Q: The target is a PIN family toxin component of a toxin-antitoxin system from Nitrospirota: MKVVIDCNIFISAGLNRGTCRDLIYELIEHHTVYFSPEIIEEYTVVINRPKFQKVPAFNLILQDLGTVAIIVKPVQLSFKLADPNDETYLATALTAKANVIITGNKKHFPLDEYEGVKILSPREFLDLL

The starting binder is a nanobody: QVQLVESGGGLVQPGGSLRLSCAASGSIGDLAEVGWYRQAPGEQRESVASMNLFIGPEYADSVKGRFTISRDNAKNTVALQMNSLKPEDTAVYYCHARRNYENSSRDYWGQGTQVTVSS

Folding the sequences together gives this model.
């Protein structure tokens, strides 16, 4: 599937062995992962926060994501969301013609689907496989 | 498609410095990796320095502390600052980039620029 991954899923994957880490490596190995320059910057800014400096898994995961990630330059949405960061994820997914945005925070997206792009939790995505 | 053009090679004495530049025909901000390789006569092409989307520069052990890779996304250029050059650094230096696609990737290479370190 073609996917865009919320930064919070990456954070959870770096902090703990669990569902989010298993998900990210499933995506790296068997799916297509899309980013935009803005999302790459968000990931980079987050891992440089002081509380995350001593978590070696972040660099390992990013090294592996970097080998497969496809970058798109998002087109501007014709509408607004409450959080501009969520607009970036949606614009990236629509530009890439992705199937899914995977997020732990579905409530930030008023619709369950946008022009064929589904908004799924990590659990919901894994249950489709 | 990405076209890569190197410049800045030449003849230099041991201990000297050179700065290589690579101009890309398109945006480098959407390339998964950019870097420099080199090939001496009779040798295999080897990685010298690289940068990916998220992780900072990586260097071959033989050039660590002497070479510095950088990129300027606004100018679509990648540079290699080479200091404390040694005769064993003599090679053709190639700019390299990789773009990922669904189910594949593509490597792009420049034509190469000669670096000669000799008395």
């Amino acid at each position: 599937m073609k996917v865009v991954i919320d930064c919070n899923i990456f954070i959870s994957a770096g902090l703990n062995r669990g569902t989010c880490r298993d998900l990210i490596y499933e995506l790296i190995e068997h799916h297509t992962v899309y980013f935009s320059p803005e999302i790459i910057e968000e990931y980079t800014v987050v891992i440089n926060r002081p509380k995350f400096q001593k978590v070696p898994a972040f660099n390992l995961i990013l090294q592996d994501l970097g080998t497969v990630a496809i970058i798109v330059k998002p087109v501007q949405l014709s509408f607004k969301l409450a959080d501009p960061n969520d607009e970036t994820y949606l614009a990236t997914a629509l530009t890439a013609k992705a199937n899914v945005i995977i997020t732990g925070n579905k409530k930030h997206f008023p619709l369950d689907e946008y022009e064929g792009v589904k908004i799924l939790s990590p659990r919901e995505f894994l249950d489709l496989l | 498609q990405v076209q890569l053009v190197e410049s800045g090679g030449g003849l230099v004495q041991p201990g000297g410095s050179l700065r290589l530049s690579c101009a890309a025909s398109g945006s480098i901000g959407d390339l998964a990796e950019v870097g420099w390789y080199r090939q001496a006569p009779g040798e295999q092409r080897e990685s010298v320095a690289s940068m990916n989307l998220f992780i900072g520069p990586e260097y071959a052990d033989s050039v660590k502390g002497r070479f510095t890779i950088s990129r300027d996304n606004a100018k679509n250029t990648v540079a290699l600052q080479m200091n404390s050059l040694k005769p064993e650094d003599t090679a053709v230096y190639y700019c390299h980039a990789r773009r990922n696609y669904e189910n594949s990737s593509r490597d792009y290479w420049g034509q190469g620029t000669q670096v000669t370190v000799s008395s």

Where do they meet?

A: With each chain numbered sequentially, the binder's CDR2 residues L53 and F54 cover a hydrophobic patch around target I40, L62 and I71. In CDR3, N100 hydrogen-bonds to the target backbone at T67 and A69, and E102 forms a salt bridge with target K2. All structures and binding effects here come from evaluating computer models, not from measurement.

Q: With N100V, does the binder become less sticky toward the target?

A: Yes, it is predicted to be less sticky. Valine has no amide to bond with the backbone of target T67 and A69, a plausible cause, though the mutant's pose is too uncertain to read new contacts from.

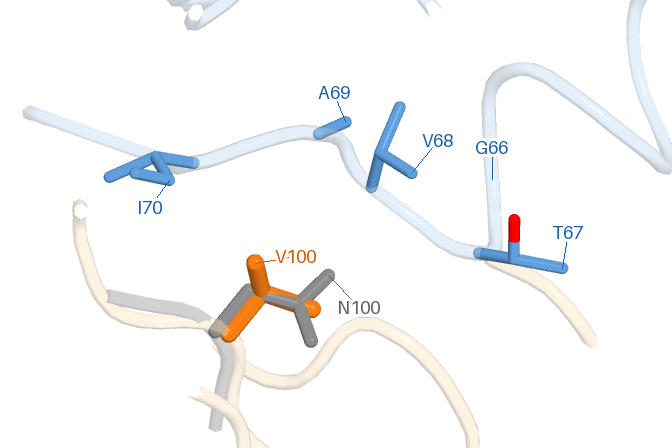
N100V near target T67, V68 and A69, with the old side chain gray, the new one orange and target residues blue. Only one of the repeated predictions is pictured each time, with dashes for its possible hydrogen bonds; a bond that most other predictions lack is treated as absent in the text.

Q: Does L53Q with R98N reduce the binder's affinity?

A: Yes, predicted affinity falls sharply. Binder L53 lies against target I40 and I71, which should suit leucine better than polar glutamine, while R98 only grazes target G66 and T67. The mutant has no reliable pose, and the two effects cannot be separated.

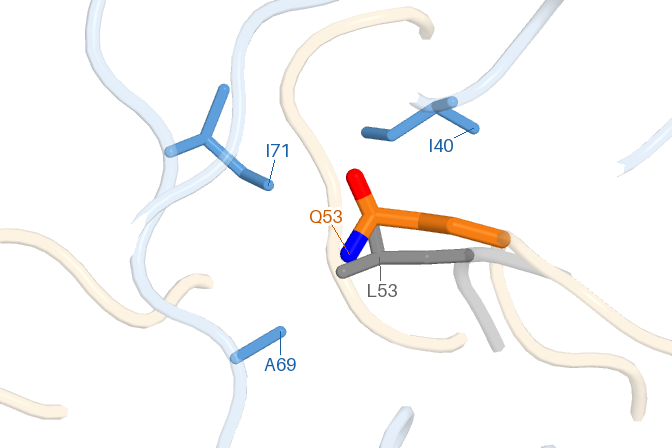
L53Q near target I40, A69 and I71.

Q: What is the expected binding outcome of E58N?

A: Probably unchanged binding. Binder E58 hydrogen-bonds to target Q63, whereas asparagine makes no lasting contact, so that bond seems dispensable. The starting design remains the current lead.

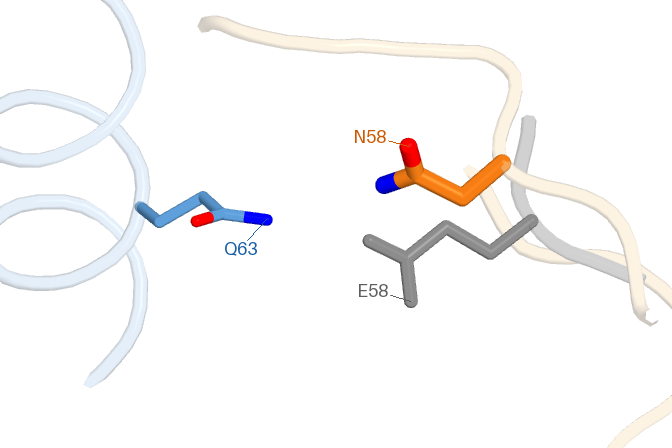
E58N near target Q63.

Q: Is the D30L and G56L mutant worth synthesizing if my goal is tighter binding?

A: Yes, it is predicted to bind far better and becomes the current lead. In CDR1, D30 touches only target I71, while leucine also reaches P37, V72 and K73. In CDR2, L56 meets target N59, L62 and Q63 where glycine has no steady contact, taking over N59 and L62 from binder I55. Binder N52 also gains a bond to the backbone of target L62. Burying more nonpolar surface probably helps, but neither leucine can be credited alone.

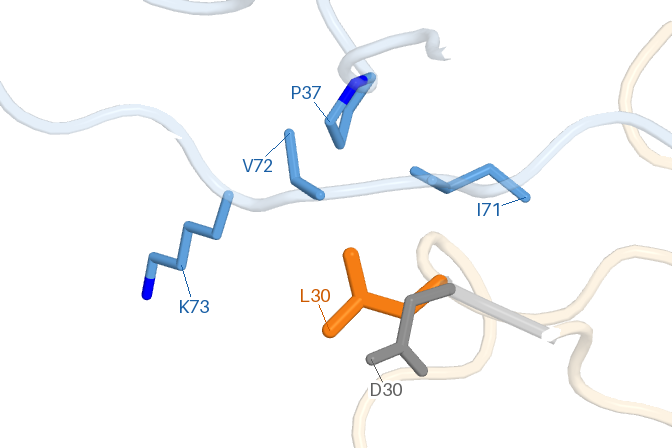
D30L near target P37, I71, V72 and K73.

Q: How does A32V affect how well the binder recognises the target?

A: Predicted recognition is essentially the same, so the current lead stays. Binder A32 just brushes target G66, A69 and I71. Valine rests against I71, but binder R98 loses a hydrogen bond to the backbone of target T67, perhaps offsetting any gain.

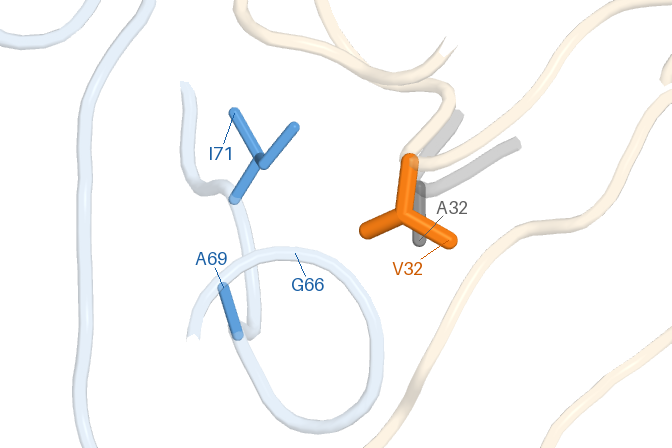
A32V near target G66, A69 and I71.

Q: Say what L53D does to the interaction.

A: It loosens the modelled interaction. Leucine nestles against target I40, G66 and I71, while aspartate ends up by T67 in a shifted pose. Binder F54 also loses target L65, and L56 loses Q63. A carboxylate is costly to strip of water, which may explain its leaving the hydrophobic patch.

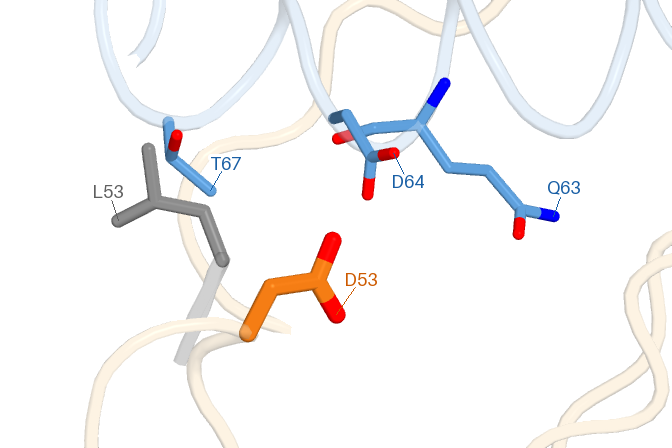
L53D near target Q63, D64 and T67, with the old binder laid onto the new pose.

Q: With L53K, does the binder become less sticky?

A: Yes, by prediction. Lysine still reaches target I40 and I71, as its long carbon chain allows, but loses G66. With both charges faring worse than leucine, this spot appears to want an uncharged, nonpolar side chain.

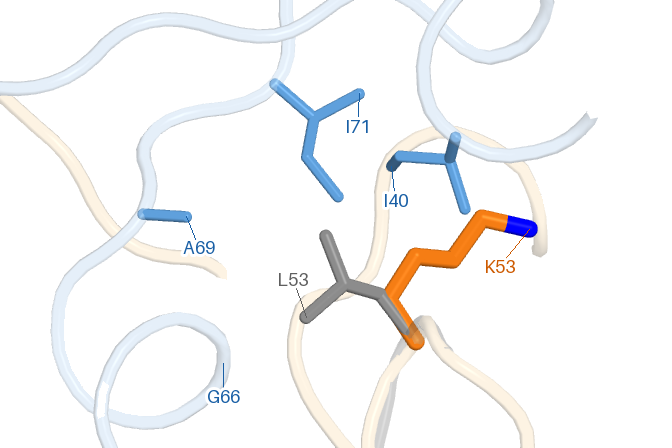
L53K near target I40, G66, A69 and I71.

Q: Does A32N reduce affinity?

A: No, it raises predicted affinity, and this mutant becomes the current lead. Where alanine makes only glancing contact, asparagine hydrogen-bonds to the backbone of target G66 and A69. Binder N100 adds a bond to the backbone of V68, and E102 one to target Y34, though L56 slips off Q63. Since valine brings no gain here, polar pairing with the backbone seems to matter more than added bulk.

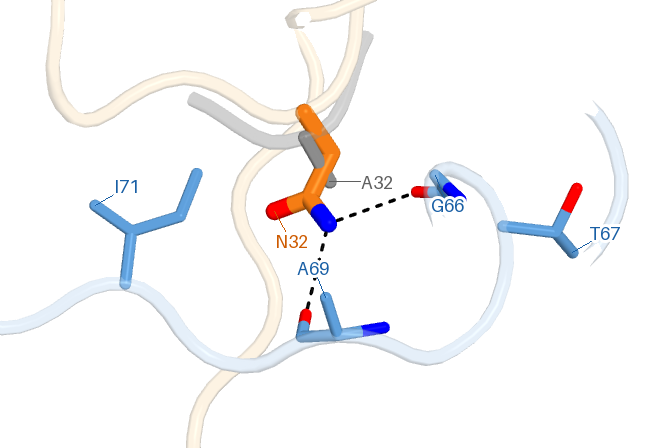
A32N near target G66, T67, A69 and I71.

Q: What is the expected outcome of F54D with L56W?

A: Probably unchanged binding, so neither is kept. Binder F54 sits among target F35, I40, Y43, L62, L65 and G66, and aspartate gives all that up. Meanwhile, tryptophan at 56 touches target I47, F58 and N59, where leucine touches N59 and L62. The large new ring may compensate for the lost one, but neither mutation is seen alone.

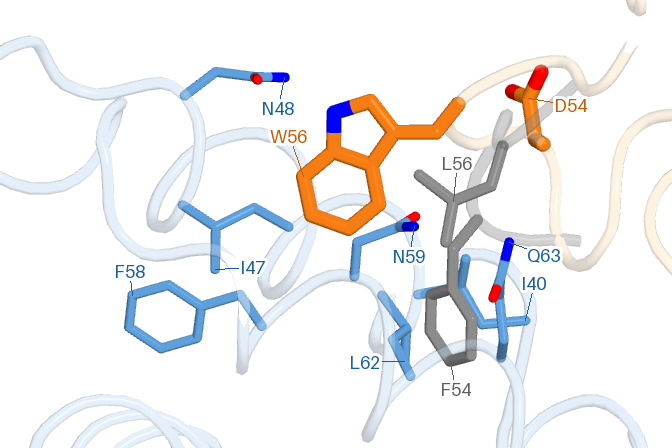
F54D and L56W near target I40, I47, F58, N59 and L62.

Q: Is N100Q with E102D worth synthesizing for tighter binding?

A: Probably not; predicted binding looks unchanged. The shorter acid at 102 keeps the salt bridge to target K2 and the hydrogen bond to Y34. Glutamine lies against target V68 and A69 without asparagine's backbone bonds, so those bonds are not indispensable in this combination.

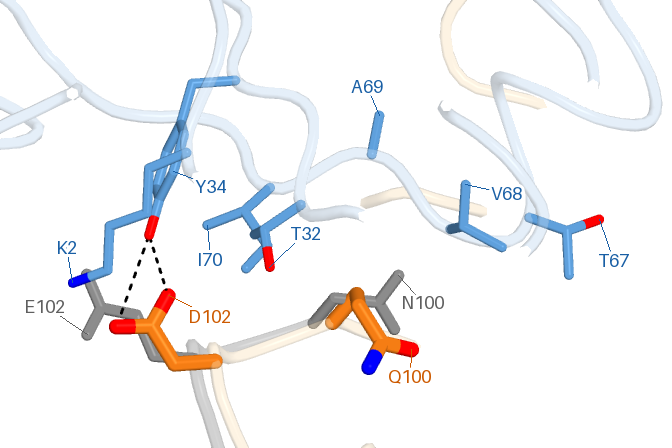
N100Q and E102D near target K2, Y34, V68 and A69.

Q: How does L53F with R98S affect recognition?

A: Recognition is predicted to suffer. Phenylalanine touches target I40, G66 and I71 just as leucine does, while serine loses the arginine's hydrogen bond to the backbone of target T67. That points toward R98S, although a poorly fitting ring could also contribute.

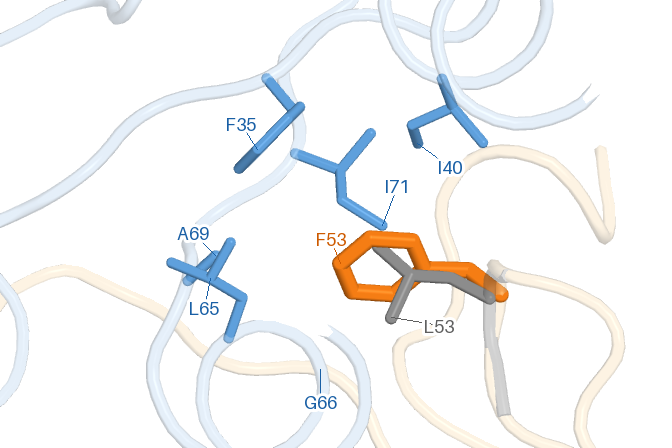
L53F near target I40, G66 and I71.

Q: Say what I55Y with P57K does to the interaction.

A: It tightens the modelled interaction, and both mutations enter the current lead. The contacts do little to explain why. Tyrosine, like isoleucine, only skims target T44, and neither proline nor lysine at 57 holds a contact. Binder L56 regains target Q63, so replacing the rigid proline might let CDR2 settle differently, but that is conjecture.

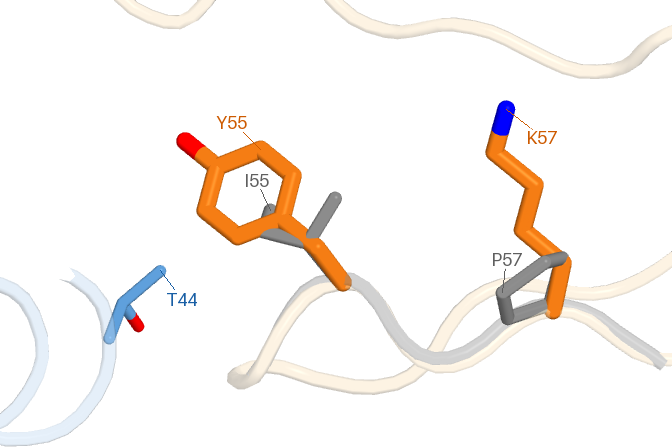
I55Y and P57K near target T44.

Q: With N100W, does the binder become less sticky?

A: Yes, the prediction is less sticky. Tryptophan leans on target G66 and T67, giving up the backbone bonds to T67, V68 and A69. Binder N32 and R98 also lose their bonds to G66 and T67, respectively, though R99 gains one to the backbone of I71. With valine also worse and glutamine tolerated, this position seems to prefer a polar amide.

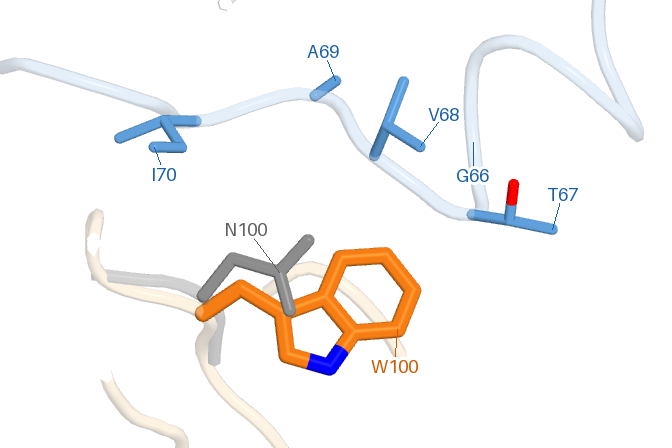
N100W near target G66, T67, V68 and A69.

Q: Does E58N with Y101T reduce affinity?

A: No, predicted affinity stays about as it is, and so does the current lead. Before and after, binder position 58 hardly meets target Q63, and 101 hardly meets I70. Both look peripheral. Binder Y55 moves against target T44 without evident benefit.

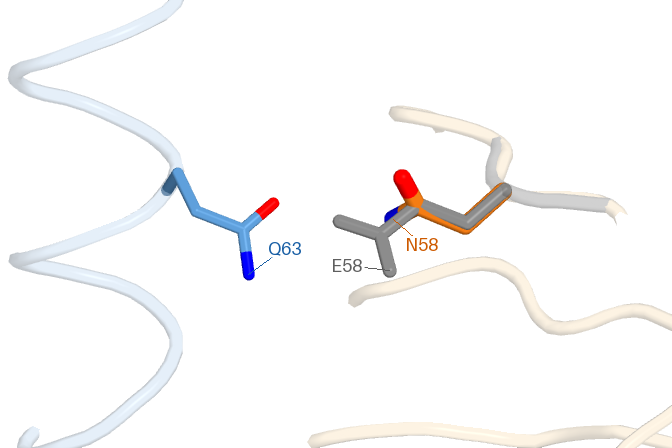
E58N near target Q63.

Q: What is the expected outcome of F54G with E102G?

A: Probably unchanged binding, despite the lost contacts. Glycine at 54 vacates the hydrophobic patch, and glycine at 102 gives up the links to target K2 and Y34. In a shifted pose, binder L53 trades target I71 for L62, and Y55 reaches T44 and I47. That rearrangement may compensate, but the contacts do not fully explain the result. Neither mutation is kept.

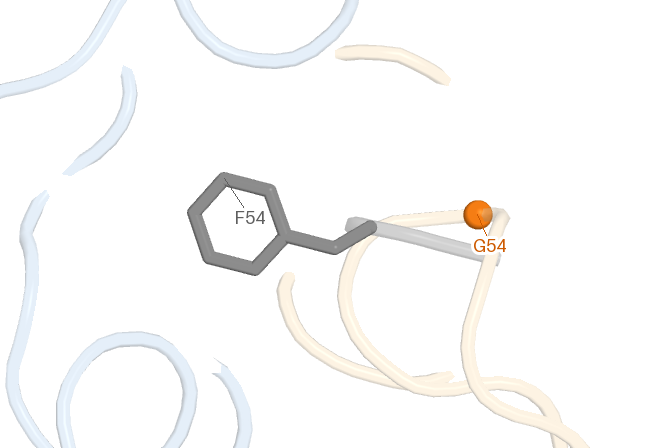
F54G, with the old binder laid onto the new pose and no target residue close enough to be drawn.

Q: Is F54H with R98S worth synthesizing for tighter binding?

A: No, it is predicted to bind far worse, with no trustworthy pose. Histidine is more polar than the phenylalanine lying among target F35, I40 and L62, and serine is probably too short for arginine's bond to T67. Other mutants tolerate losing F54, whereas every mutant replacing R98 fares worse. That casts suspicion on R98S, although R98 never changes alone.

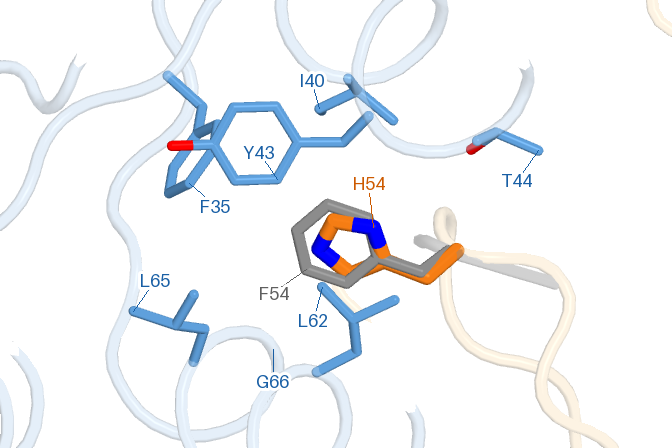
F54H near target F35, I40, Y43 and L62, with the mutant laid onto the earlier design's pose.

Q: Which design is best overall?

A: The one carrying D30L, A32N, I55Y, G56L and P57K, which has a confidently modelled interface and is predicted to bind far better than the start: QVQLVESGGGLVQPGGSLRLSCAASGSIGLLNEVGWYRQAPGEQRESVASMNLFYLKEYADSVKGRFTISRDNAKNTVALQMNSLKPEDTAVYYCHARRNYENSSRDYWGQGTQVTVSS

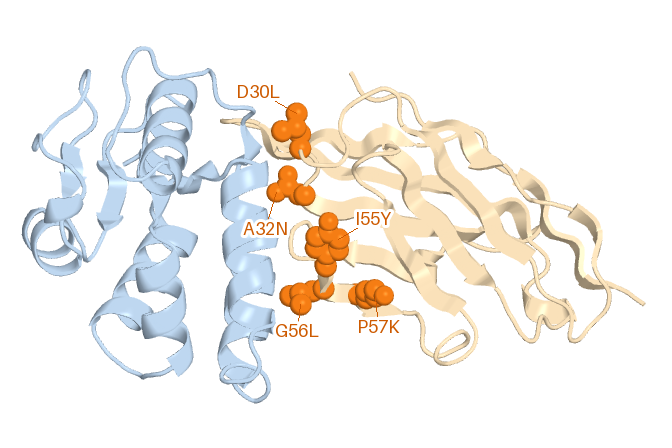
The whole final complex, with the target pale blue, the binder pale orange and side chains that differ from the start as orange spheres.

Q: What does this target want from a binder?

A: The predictions favor nonpolar cover around a set of hydrogen bonds to the target backbone. For the cover, they favor binder L53 against target I40, G66 and I71, with L30 by P37 and I71 and L56 by N59 and L62, the latter two supported as a pair. For the backbone from target G66 to A69, they favor asparagines at binder 32 and 100, probably along with R98.

Binder F54 fills the hydrophobic patch and E102 pairs with target K2, yet both can be replaced in some combinations, so extensive contact does not prove a residue essential. Y55 and K57 help together for unclear reasons, while 58 and 101 appear permissive. The predictions argue against a charge at 53, against valine or tryptophan at 100 and, less certainly, against shortening R98.